Nanobody variants against a CN hydrolase domain-containing protein

The target is a CN hydrolase domain-containing protein from Massilia.

Target sequence: MLNIDVNANHFHAALAEHWKTDSLPDFIGIIAGDGTMLAMEEKEDYVDRRPRYDIRPAGVTSIDSFPGDPEHYFTEVTPYIHRAPISGTDAYAICGEGVMGNEGFVAVVNPRGLVWAACFSVSNPFYEVRVVDYCVEARSTHEIIWRFPVERPWEIGFTYLDF

Starting nanobody, numbered sequentially along the chain: DVQLVESGGGLVQAGGSLRLSCAASGFTVSDYYIYWGRQAPGKGREWVSGIRRKFGYAAYASSVKGRFTISRDNAKNTLYLQMNNLKPEDTALYYCARIVGLKDGNDVGLYWGQGTQVTVSS

Predicted complex (target, then binder):
Amino acid sequence: MLNIDVNANHFHAALAEHWKTDSLPDFIGIIAGDGTMLAMEEKEDYVDRRPRYDIRPAGVTSIDSFPGDPEHYFTEVTPYIHRAPISGTDAYAICGEGVMGNEGFVAVVNPRGLVWAACFSVSNPFYEVRVVDYCVEARSTHEIIWRFPVERPWEIGFTYLDF
Amino acid sequence: DVQLVESGGGLVQAGGSLRLSCAASGFTVSDYYIYWGRQAPGKGREWVSGIRRKFGYAAYASSVKGRFTISRDNAKNTLYLQMNNLKPEDTALYYCARIVGLKDGNDVGLYWGQGTQVTVSS
């Protein structure tokens, strides 16, 4: 899996540069600040016309594995302004929308840069984020809470809200 | 004040079409992610279709893909949902929603309207 350092001081140069303008690799899974990435397999099933997720690690790669110009692999996301502090650190969680109307992302950031981002095409945008028990909880427009342990964001949990 | 007002619902026979409108005020529709949801009696809220703010990239729930089309008219500050080949299962209160976050700083949640009823008879 990836090595997550919430206190990271060093970041992959291309990733850091694109993050300044709200851009991330066009990638489904976890993107660490050092440029390593964990591909995630998105499986969903529908119960009562709402998705149920089975999202699992599929393999480790790197931004440096992309051939040619890195600019071809970055795309703009839309972070929302709300920040959820992570107790005991100088980091905070944010969330937002991806490129397509069914895409969303969650990120953990510290004052020096992007610690990690999680991007998905089955989530829809995330519009609400908080940190509970060292897990980032992000609420999507499907009204599903995705839970990401801060240091193991690939161990994703789900809460299906009942309305 | 942010306001969303839905219209265009009604009673329609299966196989028919309706076009819903969501008139927005207090914000510019192209600046926010806006989506259509629906809620049938005794069911939870279902996301139907959303449209990304900047370039208008749209997405659809699998239950409506190929039958429904979301669009917006930035000059009229209005979101639309064209619903074709309607089925009794599409019967619900349809509402539009906007995510709160971008303009209001630390506020979270949704702005949403009262909705417009769609009833599809068999």

All structures and binding outcomes here come from computation rather than measurement.

Step 1. V108T changes a CDR3 valine that rests against the target's H82 and E128. Relative to the starting nanobody, it makes the predicted interaction stronger, and the variant becomes the working design. Threonine touches the same residues. It is about the size of valine but carries a hydroxyl, which probably suits these polar neighbors better.

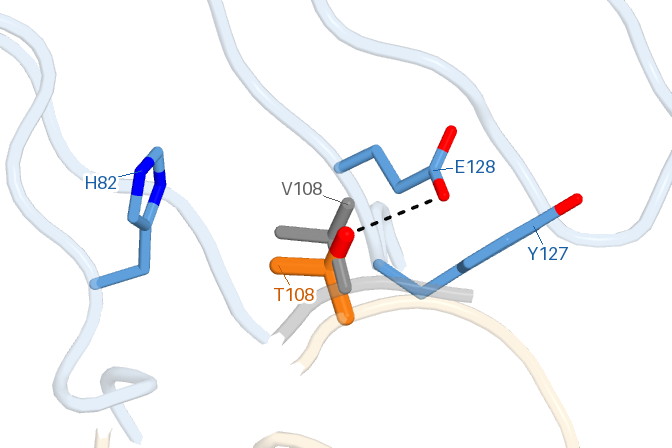
V108T near target H82, Y127 and E128, with the old side chain in gray, the new one in orange and target residues in blue. In every panel, a dashed line is a polar contact in that particular model; the text follows the consensus of the predictions, so the two can differ.

Step 2. G101L adds a side chain to the binder's CDR3 glycine, whose backbone hydrogen-bonds to that of target I81. The calculations indicate that it strongly disfavors complex formation, so glycine stays. The variant cannot be placed reliably on the target. Leucine may crowd the backbones apart or resist a loop shape that glycine allows.

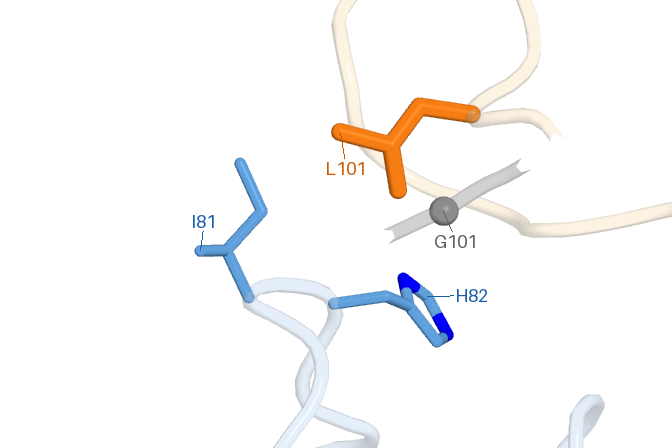
Binder G101L beside target I81 and H82.

Step 3. R52S shortens a CDR2 arginine that hydrogen-bonds to target T78 and lies against G98 and V99, bonding to their backbone too. All told, the variant is predicted to bind far more strongly, and R52S joins the working design. Serine keeps the bond to the V99 backbone, while the salt bridge with target E76 passes from binder R53 to K54. A smaller residue may let the loop settle more comfortably.

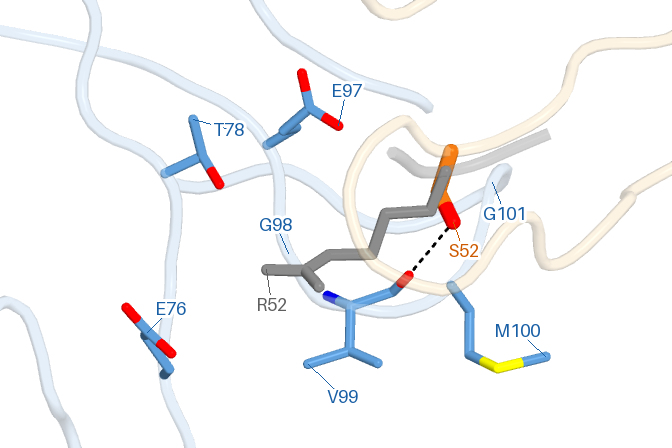
R52S with target E76, T78 and the stretch from E97 to G101.

Step 4. G101F puts an aromatic ring on the binder glycine that pairs with the backbone of target I81. If the binder takes it on, its engagement is expected to be severely impaired, so it is dropped. Phenylalanine contacts target Y80 and I81, but the backbone bond disappears, as does binder R53's hydrogen bond to target T78. Added packing apparently cannot replace close backbone pairing.

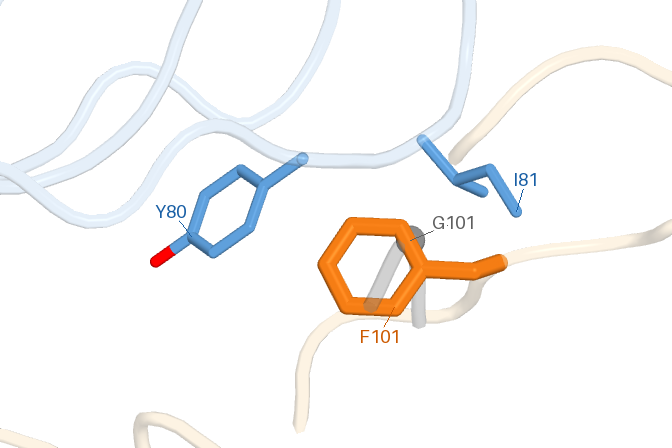
Binder G101F beside target Y80 and I81.

Step 5. D107S removes a negative charge from a CDR3 position that only grazes target H82. When you put it into the binder, predicted affinity holds about level, and the working design keeps aspartate. Serine makes no lasting contact with the target, suggesting that this position contributes little.

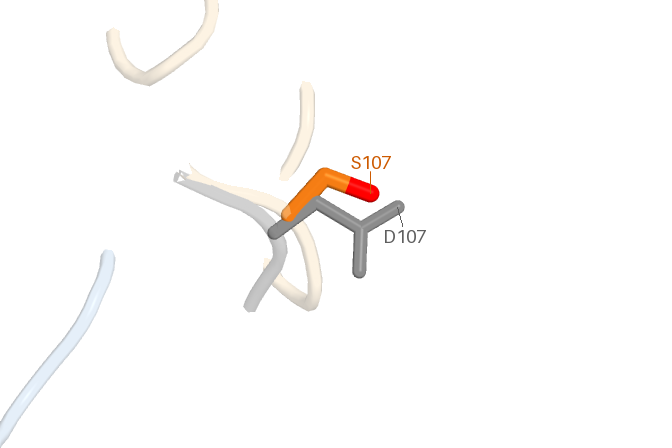
D107S, with no target residue near enough to draw.

Step 6. Y33W enlarges a CDR1 tyrosine that nestles against target E97, G101 and P125 and hydrogen-bonds to that glycine's backbone. Relative to the working design, it makes the modelled interaction much weaker and is set aside. No dependable arrangement of the complex emerges. Tryptophan lacks the tyrosine hydroxyl, and its larger ring system may also fit poorly.

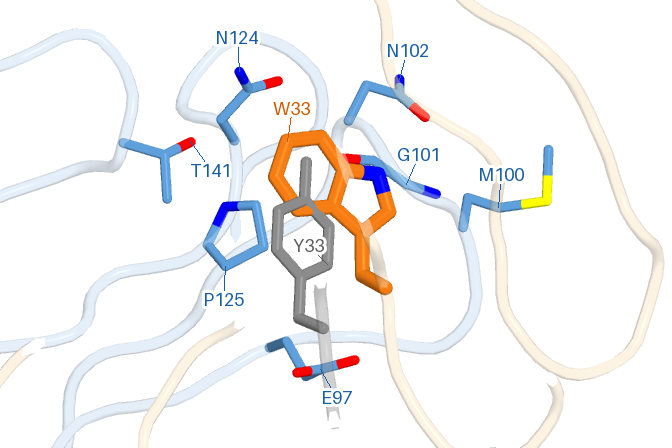
Y33W among target residues including E97, G101, P125 and T141.

Step 7. L110I alters a CDR3 leucine that leans on target Y127. The calculations indicate that it disfavors complex formation, so leucine remains. Isoleucine still touches Y127, binder Y33 gains contact with target T141, and binder Y57 gains a backbone bond to target G101. However, binder S63 leaves target R49, and binder G101 loses its bond to target I81. Branching nearer the backbone may nudge CDR3 out of position.

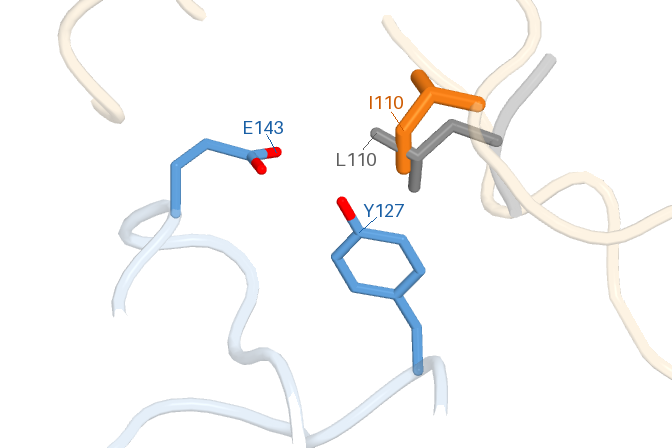
L110I beside target Y127 and E143.

Step 8. R53Y replaces a CDR2 arginine that touches and hydrogen-bonds to target T78. Overall, the variant is predicted to bind about as before, and it is not carried forward. Tyrosine still rests on T78 without that bond, while its backbone bonds to target E97, and binder Y57 pairs with the backbone of target G101. These gains and losses plausibly cancel.

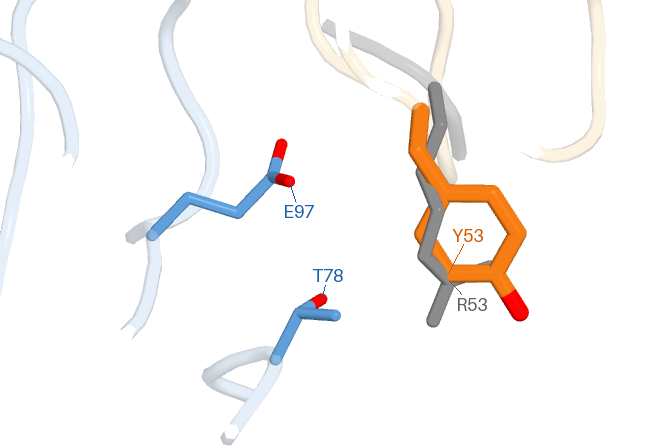
R53Y beside target T78 and E97.

Step 9. Y33T puts a short polar residue in place of the CDR1 ring lying against target E97, G101 and P125. With this mutation, the binder's engagement is expected to be greatly impaired, and tyrosine is retained. Threonine touches and hydrogen-bonds to E97 but misses target G101 and P125. Binder E89 gains packing against target R49, which seemingly cannot offset the lost reach.

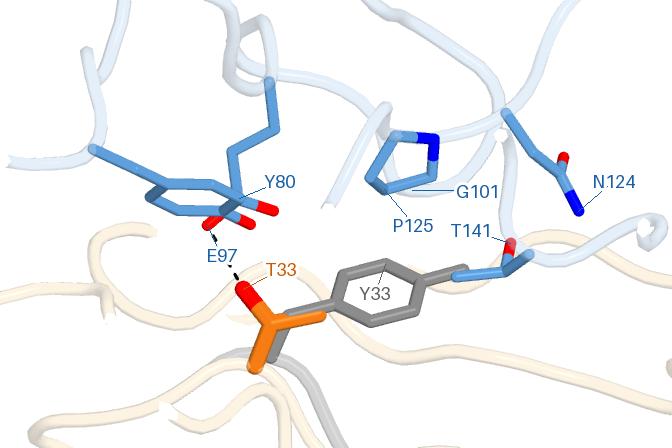
Y33T with target residues including Y80, E97, G101 and P125.

Step 10. Y33A trims the same tyrosine, which bonds to the backbone of target G101, to a methyl group. When you make this mutation, predicted affinity falls sharply, and the working design is unchanged. The variant finds no convincing placement, probably because alanine supplies neither the ring nor the hydroxyl.

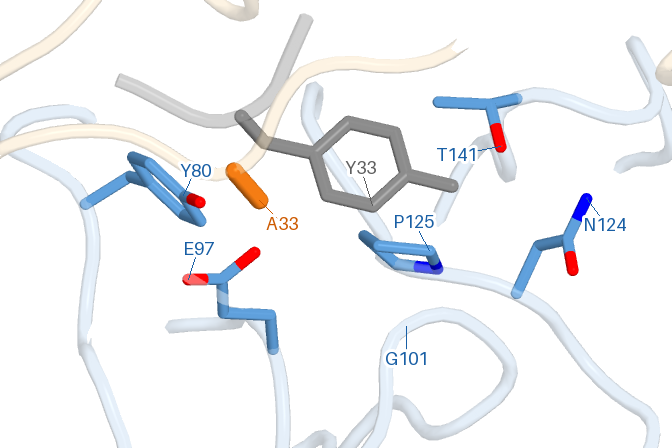
Y33A with target residues including E97, G101, N124 and P125.

Step 11. Y35N swaps another CDR1 tyrosine, which sits against target T141, for a small amide. Compared with the working design, it makes the computed interaction far weaker and is left out. The modelled complex is too uncertain to show new contacts, but asparagine is plausibly too short to fill the ring's space.

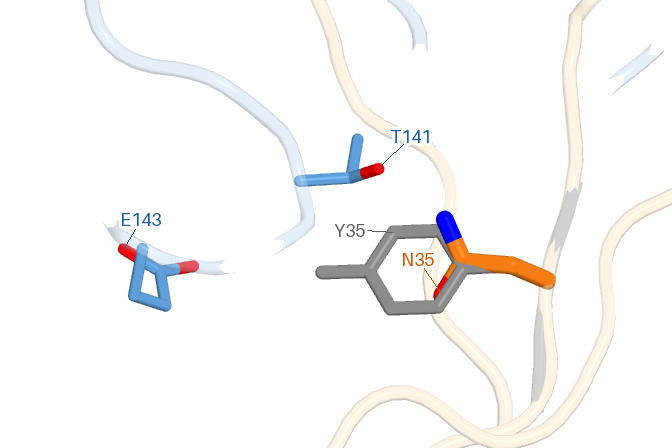
Y35N laid onto the working design's pose, near target T141 and E143.

Step 12. Y35S keeps a hydroxyl at that position but removes the ring that meets target T141. The calculations indicate that it heavily disfavors complex formation, so Y35 stays. Again there is no trustworthy pose. Together with asparagine, serine suggests that polarity cannot substitute for bulk here.

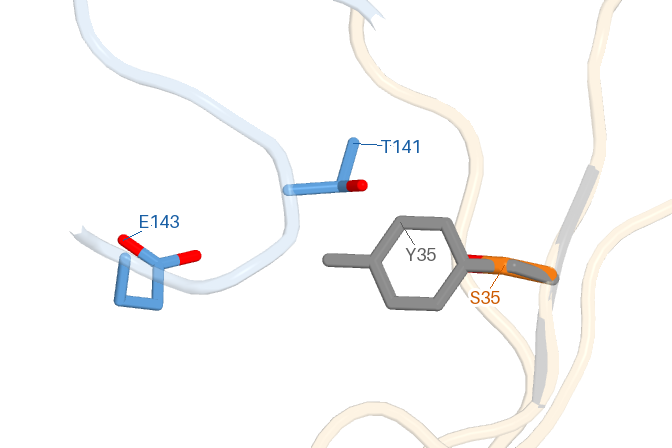
Y35S laid onto the working design's pose, near target T141 and E143.

Step 13. V100N changes a CDR3 valine that has no persistent contact with the target. All told, the variant is predicted to bind more strongly, and V100N enters the working design. Asparagine makes no regular contact either, and binder T108 loses a hydrogen bond it had been making to target E128. The contacts do not explain this gain.

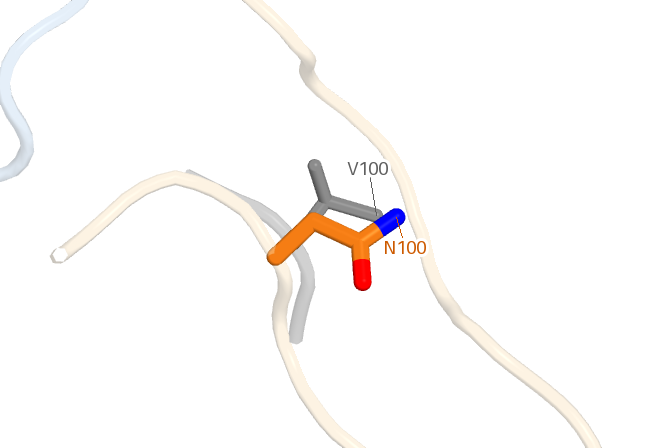
V100N, with no target residue near enough to draw.

Step 14. L110D places a negative charge where the CDR3 leucine meets the ring of target Y127. If the binder takes it on, its engagement is predicted to be badly impaired, so leucine is kept. No reliable binding geometry appears. Aspartate is shorter and costly to strip of water, which likely makes it a poor partner for an aromatic surface.

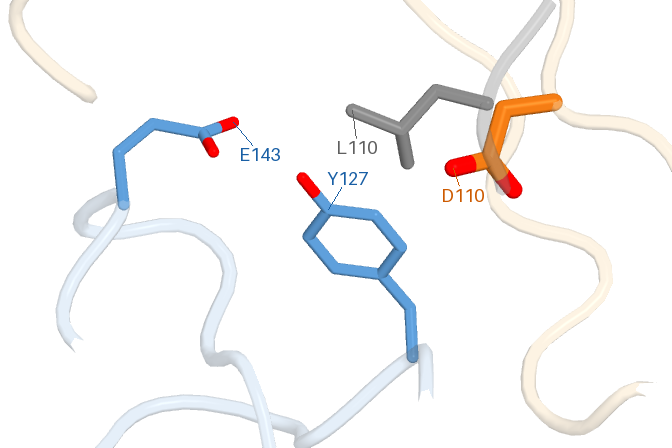
L110D laid onto the working design's pose, near target Y127 and E143.

Step 15. Y33F removes only the hydroxyl through which binder Y33 bonds to the backbone of target G101. When you put it into the binder, predicted affinity drops steeply, and it is not adopted. The ring still meets target E97, G101 and P125, but the bond is gone. Elsewhere, binder F55 gains contact with target V99, and binder R53 leaves target T78. The hydroxyl therefore appears central to this tyrosine's role.

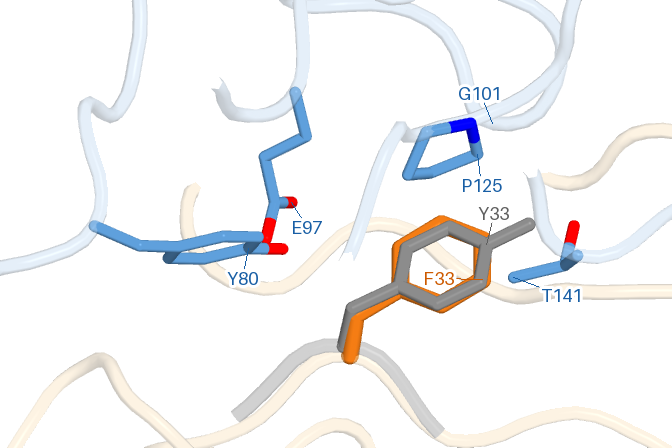
Y33F with target Y80, E97, G101, P125 and T141.

The best design overall is R52S+V100N+V108T. It is predicted to bind far more strongly than the starting nanobody, through a confidently modelled interface.

Final sequence: DVQLVESGGGLVQAGGSLRLSCAASGFTVSDYYIYWGRQAPGKGREWVSGISRKFGYAAYASSVKGRFTISRDNAKNTLYLQMNNLKPEDTALYYCARINGLKDGNDTGLYWGQGTQVTVSS

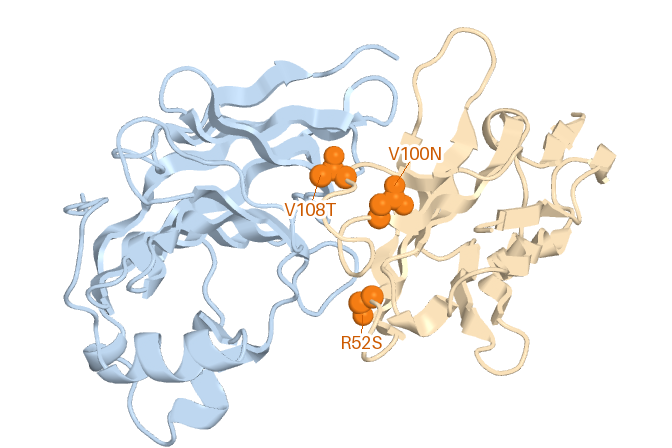
The whole final complex, with the target in pale blue, the binder in pale orange and the side chains of R52S+V100N+V108T as orange spheres.

Against this target, the predictions favor tyrosines at binder positions 33 and 35. Y33 appears to need both its ring and the hydroxyl that reaches the backbone of target G101, while Y35 provides bulk against target T141. In CDR2, they favor a small serine over arginine at 52, bonded to the backbone of target V99. In CDR3, they favor glycine at 101 for backbone pairing with target I81, leucine at 110 against target Y127, polar threonine at 108 beside target H82 and, for unclear reasons, asparagine at 100.

Binder positions 53 and 107 tolerate the mutations tried. Other modelled contacts remain untested, including packing by binder W47, Y57, I99 and L102 and salt bridges from binder E46 and K54 to target R49 and E76, respectively. The predictions argue against replacing binder Y33, shrinking Y35 to a small polar residue, adding bulk at 101, or putting isoleucine or a negative charge at 110.